The target is a bacterial toxin of the RelE/ParE family, from a type II toxin-antitoxin system, with this sequence: MTQAWQVVFYELPSGRCPVAEFITAQSKSDQALILAELDELQAFGPFPRGNKLRPLRGRLWELRFRGSRCPYRFLFFRASERKIVVVHAFCKQSRKTPQRDLELALRRMREYLSRN
The starting binder is an antibody Fv, heavy chain then light, each numbered sequentially: VH: DVQLQESGPSLVKPSQTLSLTCSVTGDSNGRDNWSWIRKFPGNRLEYMGYVYGPDYTDYNPSLKSRISITRDTSKNQYYLDLNSVTTEDTATYYCANLYDYYWGQGTLVTVSA VL: DIVLTQSPATLSVTPGNSVSLSCRASQSISLDLHWYQQKSHESPRLLIKYASTLQSGIPSRFSGSGSGTDFTLSINSVETEDFGMYFCQQEYTNHYTFGGGTKLEIK

Here is the predicted structure of the unmutated complex.
Amino acid sequence: MTQAWQVVFYELPSGRCPVAEFITAQSKSDQALILAELDELQAFGPFPRGNKLRPLRGRLWELRFRGSRCPYRFLFFRASERKIVVVHAFCKQSRKTPQRDLELALRRMREYLSRN
Amino acid sequence: DVQLQESGPSLVKPSQTLSLTCSVTGDSNGRDNWSWIRKFPGNRLEYMGYVYGPDYTDYNPSLKSRISITRDTSKNQYYLDLNSVTTEDTATYYCANLYDYYWGQGTLVTVSA
Amino acid sequence: DIVLTQSPATLSVTPGNSVSLSCRASQSISLDLHWYQQKSHESPRLLIKYASTLQSGIPSRFSGSGSGTDFTLSINSVETEDFGMYFCQQEYTNHYTFGGGTKLEIK
Repeated sequence: MTQAWQVVFYELPSGRCPVAEFITAQSKSDQALILAELDELQAFGPFPRGNKLRPLRGRLWELRFRGSRCPYRFLFFRASERKIVVVHAFCKQSRKTPQRDLELALRRMREYLSRN
Repeated sequence: DVQLQESGPSLVKPSQTLSLTCSVTGDSNGRDNWSWIRKFPGNRLEYMGYVYGPDYTDYNPSLKSRISITRDTSKNQYYLDLNSVTTEDTATYYCANLYDYYWGQGTLVTVSA
Repeated sequence: DIVLTQSPATLSVTPGNSVSLSCRASQSISLDLHWYQQKSHESPRLLIKYASTLQSGIPSRFSGSGSGTDFTLSINSVETEDFGMYFCQQEYTNHYTFGGGTKLEIK
């Protein structure tokens, strides 16, 4: 029995939503591309297909795709009740995910999972 | 609530394949990540690997040449196959979901001639 | 692999007293350390996740602390139901590893 997946964005304790801020800072054409990629993630779930989804560390995964300005990375994890929680997004400058971005995403994931 | 039950033979001869089944009931959320862990005599625990989604697997490198974890979504069953066993594979085998911390009761498998 | 070393191997305690159990990692694992309890003939039960977050349904006499390489599980005023094995587990890498365990037994 399959429920639909839901993509949600992590909110800081302050109520700010860094992923939403990142998306709105991109060009309108890249915003449309990003939303289409997130819609695809929601429609097909957080499972590997092609080379768009990669495991990083622990429960953390990376959605990757190229936009007009940069190779985008959206870091996410699967939470309870079929939620895909996107914790961090950035424009990749090197081949490897920077340690700073990885640690930030892991910190947010741990904070989210501790709220219950 | 979610329940996991391991089943399979309790005795396997050396060089044979150890095959176990994990049956999952009560999983209304449709969890997709299932792991196998074993506990040796002397209480040492070893993570063996997991299956995630339709066909993604990740195995402990020490077992990679001998292990296969598969699934049958229509039956909510997950399978462990461990090839070419020796007496050192004698252990209690658990299936688990390590994201939501559900564990089966475990099944003791003895490898003996 | 990341090695988790638990000490002591056995800890004898009189009910009512408090204890601390140690788990040391061979490299920094940040906060990615979980504590489990396993009683005889039972499956492991999660006590603490991510070093210090108490799992729902676990008595508040259990607490966890630490980060990096050194982690502690504390039990304030041990009860008879607390005797059994305690394991730490790291989630820092996808190749999870477990500590060797600490047996908590009645003195």
Nothing here is measured: the structures are computed, and each change in binding reflects how a structure prediction model scores that variant's interface.

Problem: Y56 in heavy CDR-H2 packs on the toxin's P48 and W61, while D100 in CDR-H3 only grazes its S80. What happens to the starting design, our first baseline, with heavy Y56D and D100S?

Solution: The pair is predicted to impair binding severely, so the baseline stands. The model finds no reliable placement for either new residue. Y56D probably hurts by putting a small charged group where an aromatic ring had met proline and tryptophan.

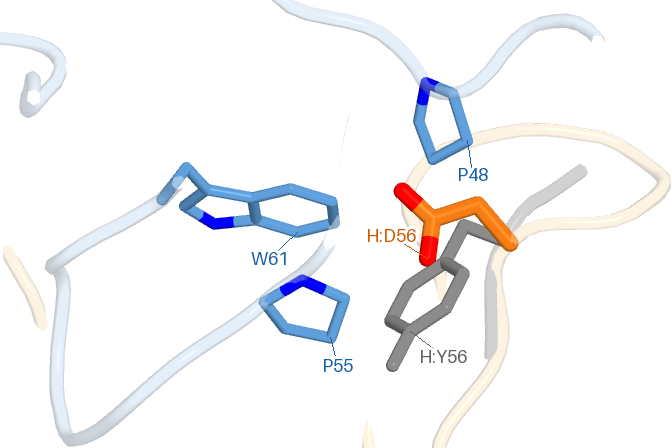
Heavy Y56D, with the old side chain in gray, the new one in orange and the toxin's P48, P55 and W61 in blue. Only one of the repeated predictions is pictured each time, with dashes for its possible hydrogen bonds; the text follows the consensus of the predictions, so the two can differ.

Problem: In the light chain, L31 (CDR-L1) packs on the toxin's R110, and Y92 (CDR-L3) packs on and hydrogen-bonds to R57. Can L31F and Y92R do better?

Solution: This mutant is predicted to diminish binding and is dropped. F31 still packs on R110. R92 forms a salt bridge with the toxin's E103, but it also sits near R57 and R110, and that crowd of positive charges is a likely cost. Hydrogen bonds from heavy G30 to R82 and from light Y50 to R59 disappear too.

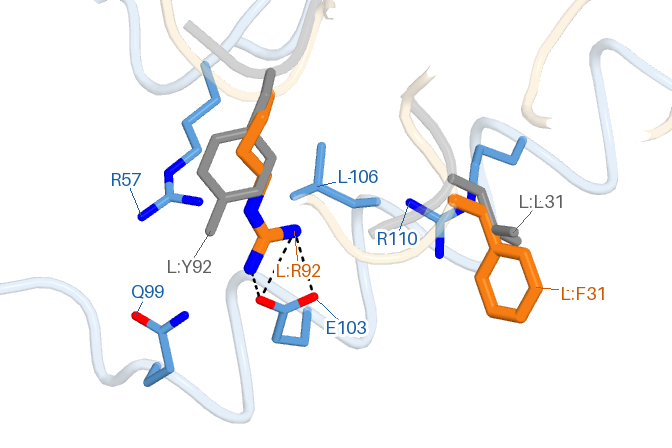
Light Y92R and L31F, shown with the toxin's R57, Q99, E103, L106 and R110.

Problem: Light D32 (CDR-L1) forms a salt bridge with the toxin's R110, and light N94 (CDR-L3) hydrogen-bonds to the backbone of G58. How do D32Q and N94R fare?

Solution: Together they are predicted to be highly deleterious, and the baseline is unchanged. Neither new side chain settles into a trustworthy position. Glutamine is neutral, so it cannot replace the charge pairing with R110, which may explain part of the loss.

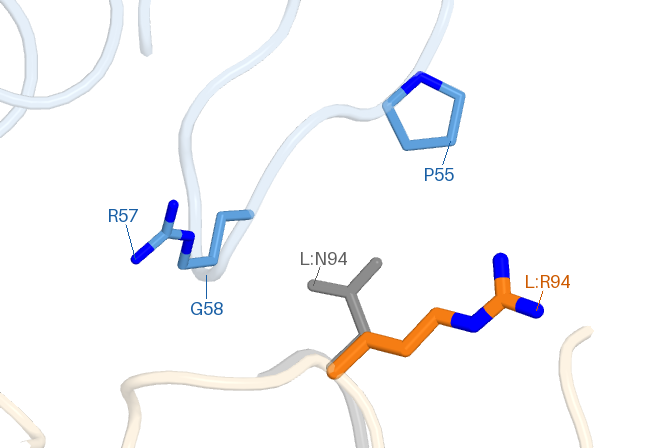
Light N94R, laid onto the earlier design's pose, with the toxin's P55, R57 and G58.

Problem: Heavy N29 (CDR-H1) packs on the toxin's E81, and light Y92 holds R57 through its side chain. What do heavy N29D and light Y92H do?

Solution: The mutant is predicted to improve binding, and both edits enter the baseline. D29 still packs on E81 and now hydrogen-bonds to its backbone. H92 keeps a hydrogen bond to R57, but through its own backbone. Heavy Y56 gains packing on P55, while light L31 lets go of R110. The new D29 bond may help, though the two edits' effects can't be separated.

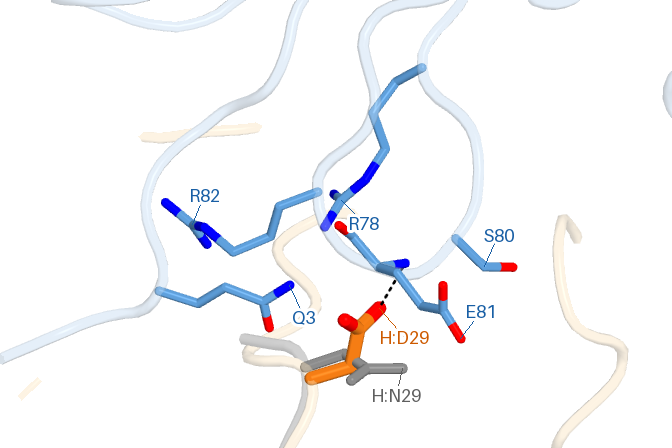
Heavy N29D, with the toxin's Q3, R78, S80, E81 and R82.

Problem: Heavy Y56 now packs on the toxin's P48, P55 and W61. Heavy Y99 (CDR-H3) packs on R59 and hydrogen-bonds to it through its backbone. Can both side chains be trimmed, with Y56A and Y99S?

Solution: Binding is predicted to drop sharply, so neither edit is kept. The model offers no dependable pose for A56 or S99. Both replacements are small, and probably leave much of the tyrosines' packing surface unfilled.

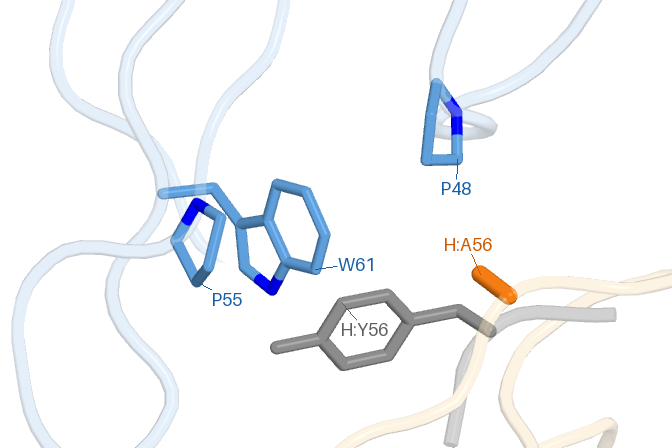
Heavy Y56A, with the toxin's P48, P55 and W61.

Problem: Heavy D32 (CDR-H1) packs on the toxin's F47 and forms a salt bridge with R78, and heavy Y101 (CDR-H3) hydrogen-bonds to R59. Would D32F and Y101R serve better?

Solution: No: the pair is predicted to be strongly deleterious, and the baseline holds. Neither residue is placed with confidence. The edits remove a negative charge facing one arginine and add a positive charge facing another, a plausible source of repulsion.

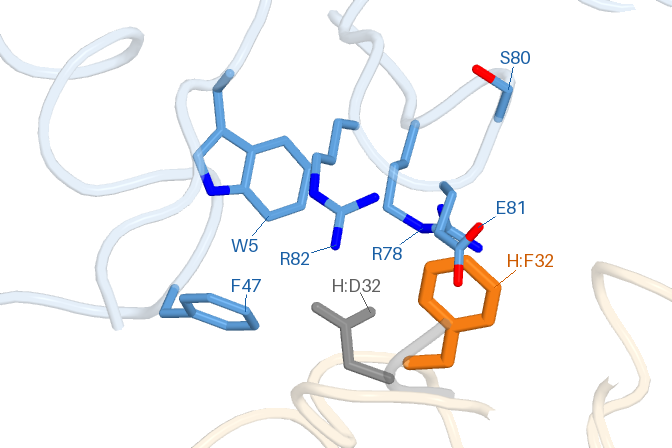
Heavy D32F, with the toxin's W5, F47, R78, S80, E81 and R82.

Problem: Heavy Y52 (CDR-H2) hydrogen-bonds to the backbone of the toxin's P46 and packs on F47 and W61. Light H92 bonds to R57 through its backbone. What if Y52A is paired with a return to tyrosine, H92Y?

Solution: This mutant is predicted to impair binding, and it is set aside. A52 only brushes F47 and R78. Y92 regains its packing and hydrogen bond on R57 and adds a backbone link to G58, although light N94 loses its own bond there. Alanine is likely too small to stand in for Y52.

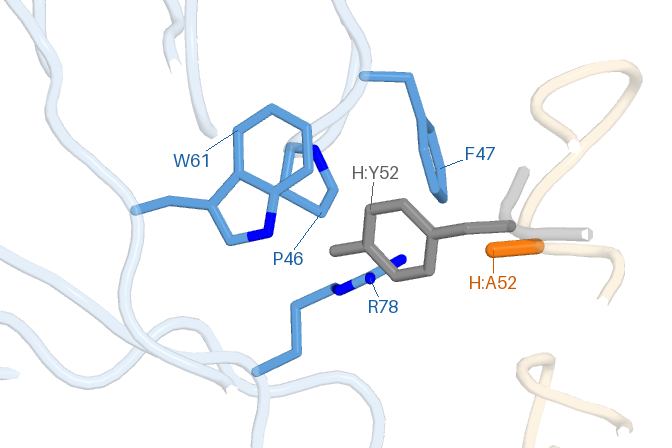
Heavy Y52A, with the toxin's P46, F47, W61 and R78.

Problem: Heavy Y99 still packs on the toxin's R59 and bonds to it through its backbone, while heavy D100 has no lasting contact. Do Y99F and D100I change anything?

Solution: Hardly; they are predicted to be neutral, and the baseline is kept. F99 retains both links to R59 and also packs on R78, while I100 barely meets R78. Nearby, heavy D27 and S28 reach R82, and D29 trades E81 for W5, but D32 and P54 lose F47. Since the R59 bond comes from the backbone, it plausibly doesn't need tyrosine's hydroxyl.

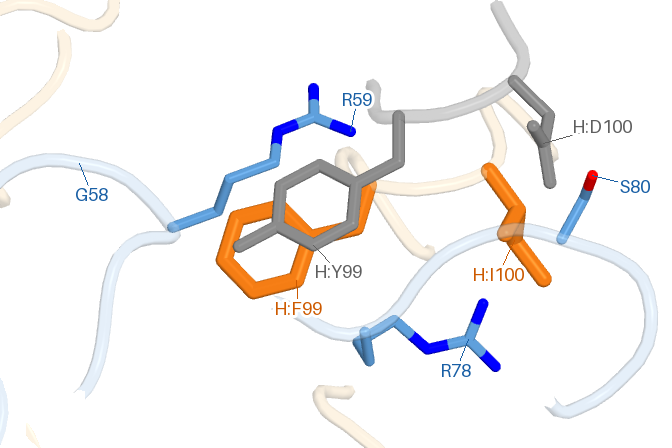
Heavy Y99F and D100I, with the toxin's G58, R59, R78 and S80.

Problem: Two aspartates share the number 32: the heavy one pairs with the toxin's R78 and packs on F47, and the light one pairs with R110. How do heavy D32Y and light D32E behave?

Solution: Binding is predicted to diminish, so both aspartates stay. Heavy Y32 packs on W5 and F47, and light E32 bridges both R57 and R110. Heavy D100 even picks up a salt bridge with R78. These contacts don't explain the decline.

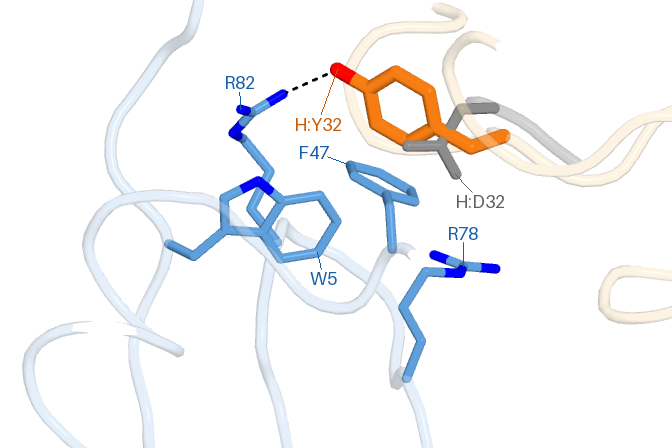
Heavy D32Y, with the toxin's W5, F47, R78 and R82.

Problem: Light D32 holds the toxin's R110 by a salt bridge, and light H92 holds R57 through its backbone. What follows from D32F and H92R?

Solution: A steep predicted loss of binding, and no change to the baseline. The model can't place either residue with confidence. Removing a negative charge and adding a positive one is probably a poor trade beside arginines.

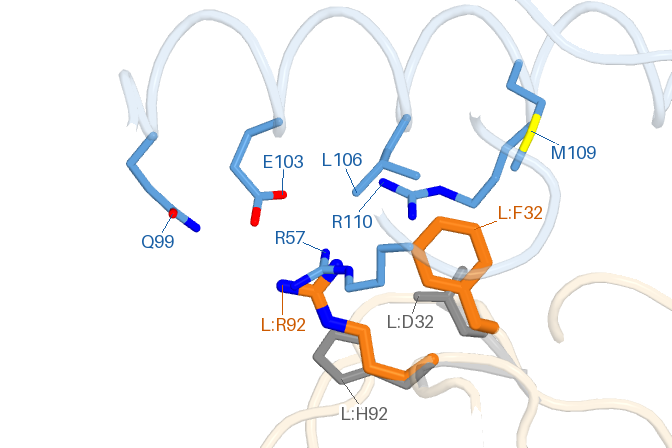
Light D32F and H92R, laid onto the earlier design's pose, with the toxin's R57, Q99, E103, L106, M109 and R110.

Problem: Heavy D32 pairs with the toxin's R78, and heavy Y99 covers R59. Does D32Y work alongside Y99P?

Solution: The mutant is predicted to be severely deleterious, and it goes no further. Y32 packs on R78 without a salt bridge. P99 keeps the backbone hydrogen bond to R59 but not the packing, and heavy Y56 loses W61. The lost charge pairing and packing likely both matter.

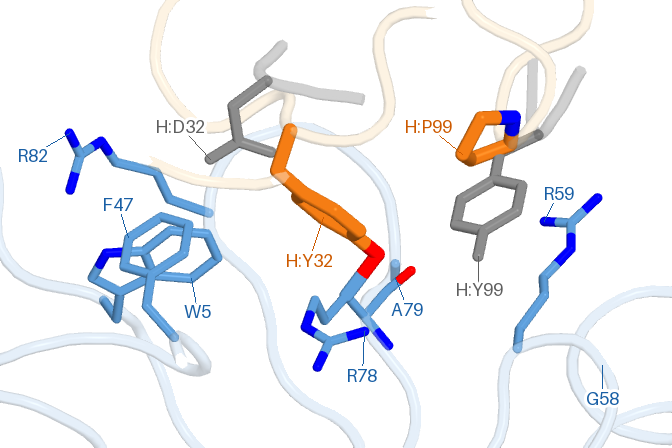
Heavy D32Y and Y99P, with the toxin's W5, F47, G58, R59, R78, A79 and R82.

Problem: Heavy D32 is edited once more, to leucine (D32L), along with light S30Q in CDR-L1, where the serine just grazes the toxin's R110. Is a greasy side chain any use facing R78?

Solution: The pair is predicted to impair binding, and the baseline remains. L32 makes no steady contact, although light Q30 hydrogen-bonds to E103 and R110. Leucine has no charge to offer R78, a likely reason for the loss.

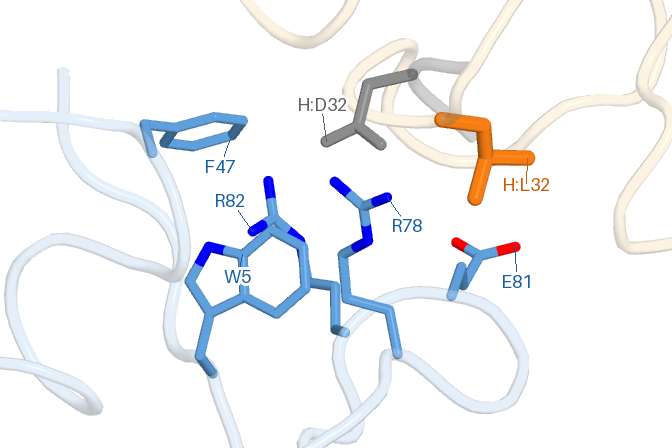
Heavy D32L, with the toxin's W5, F47, R78, E81 and R82.

Problem: Heavy G30 (CDR-H1) bonds to the toxin's R82 through its backbone, and light T93 (CDR-L3) has no steady contact. What do heavy G30L and light T93D bring?

Solution: They are predicted to boost binding, and both are carried forward. Yet L30 makes no steady contact, and D93 only skims G58. The changes lie nearby: heavy R31 packs on F47, Y99 reaches R78, and D100 forms a salt bridge with R78. That new charge pair may contribute, but the edited residues' own contacts don't account for the gain.

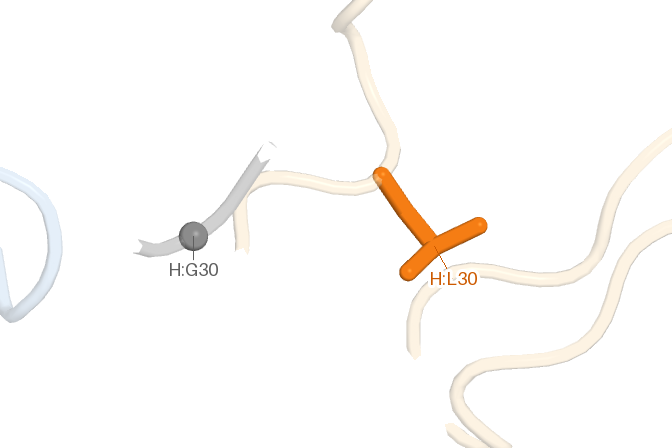
Heavy G30L, with the old binder laid onto the new pose and no target residue close enough to be drawn.

Problem: Heavy P54 (CDR-H2) lightly touches the toxin's F47 and P48, while heavy Y99 packs on R59 and R78. Can P54F and Y99M improve on them?

Solution: Yes, binding is predicted to improve, and both edits join the baseline. F54 finds no steady partner. M99 keeps all of Y99's contacts, including the backbone bond to R59. In the light chain, H92 and N94 both gain hydrogen bonds to G58's backbone. Why the pair helps is unclear from the edited residues alone.

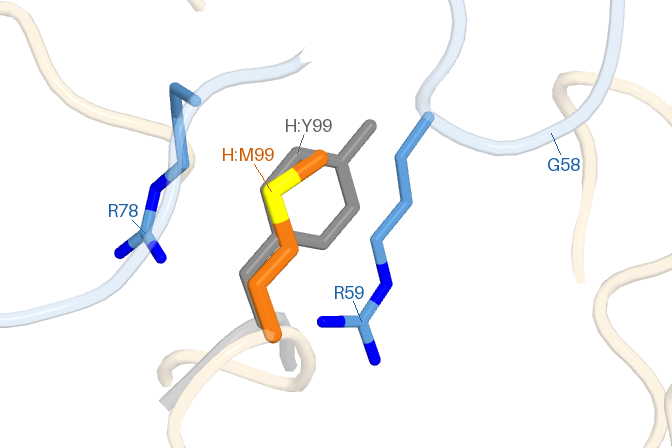
Heavy Y99M, with the toxin's G58, R59 and R78.

Problem: Heavy D29 hydrogen-bonds to the toxin's W5 and packs on F47. Heavy Y52 bonds to P46's backbone and packs on F47, P48 and W61. Can D29Q and Y52L replace them?

Solution: The swap is predicted to diminish binding greatly, so it is rejected. Q29 bonds only to R82, through its backbone, and L52 packs on W61 alone. L30 and F54 gain contacts, but D100 loses its salt bridge with R78. Leucine lacks the hydroxyl that tyrosine can use for hydrogen bonding, which probably hurts at position 52.

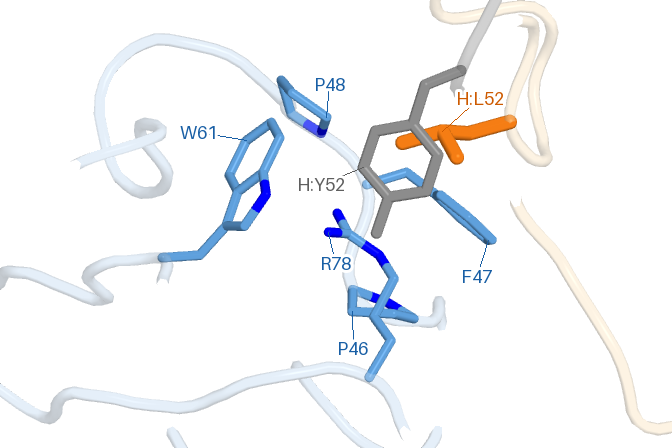
Heavy Y52L, with the toxin's P46, F47, P48, W61 and R78.

Problem: Light Y50 (CDR-L2) packs on the toxin's R110 and L113, and light N94 hydrogen-bonds to G58's backbone. What do Y50L and N94D do?

Solution: The mutant is predicted to be neutral, so the baseline is retained. L50 packs on the same two residues, D94 barely touches G58, and light K49 gains a hydrogen bond to N116's backbone. Leucine's nonpolar bulk seems enough to preserve the packing.

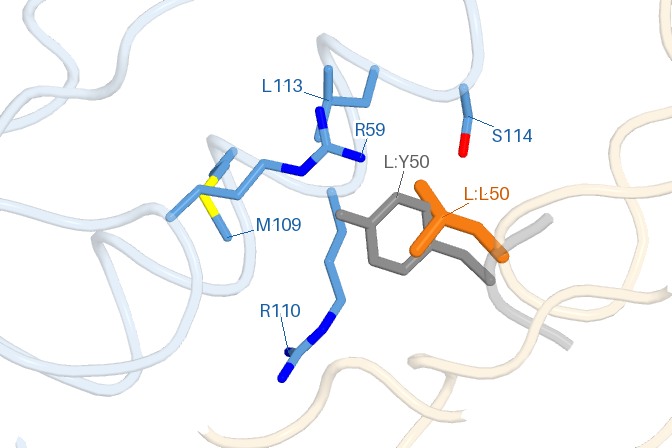
Light Y50L, with the toxin's R59, M109, R110, L113 and S114.

The overall best is therefore the baseline with heavy N29D, G30L, P54F and Y99M and light Y92H and T93D, predicted to bind far better than the start: VH: DVQLQESGPSLVKPSQTLSLTCSVTGDSDLRDNWSWIRKFPGNRLEYMGYVYGFDYTDYNPSLKSRISITRDTSKNQYYLDLNSVTTEDTATYYCANLMDYYWGQGTLVTVSA VL: DIVLTQSPATLSVTPGNSVSLSCRASQSISLDLHWYQQKSHESPRLLIKYASTLQSGIPSRFSGSGSGTDFTLSINSVETEDFGMYFCQQEHDNHYTFGGGTKLEIK

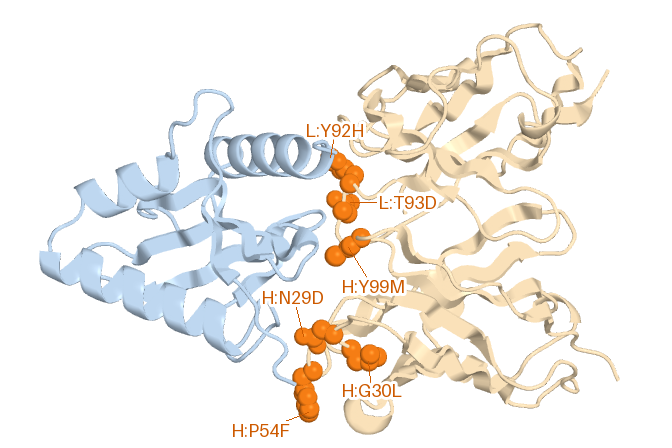
The whole final complex, with the toxin in pale blue, the binder in pale orange and the side chains that differ from the start as orange spheres.

What does this toxin want from a binder? Its face is rich in arginine, and the predictions favor acids opposite it: heavy D32 for R78, light D32 for R110 and light E91 for R59. Every replacement tried at either position 32 came with a predicted loss, even light D32E, which kept its charge, though each was tested alongside another edit.

Around P46, F47, P48 and W61, the predictions favor keeping tyrosines at heavy 52 and 56; smaller, charged or merely greasy substitutes all appeared in weaker mutants. Heavy 99 is more forgiving: phenylalanine and methionine keep the contacts with R59, while serine and proline appeared in much weaker pairs. Light 50 seems to accept leucine. Arginine is best avoided at light 92 and 94, and probably at heavy 101, because the toxin's own arginines are close by. The gains that came with heavy G30L and P54F remain only partly explained, so they are weaker guides than the charge pairs and the tyrosines.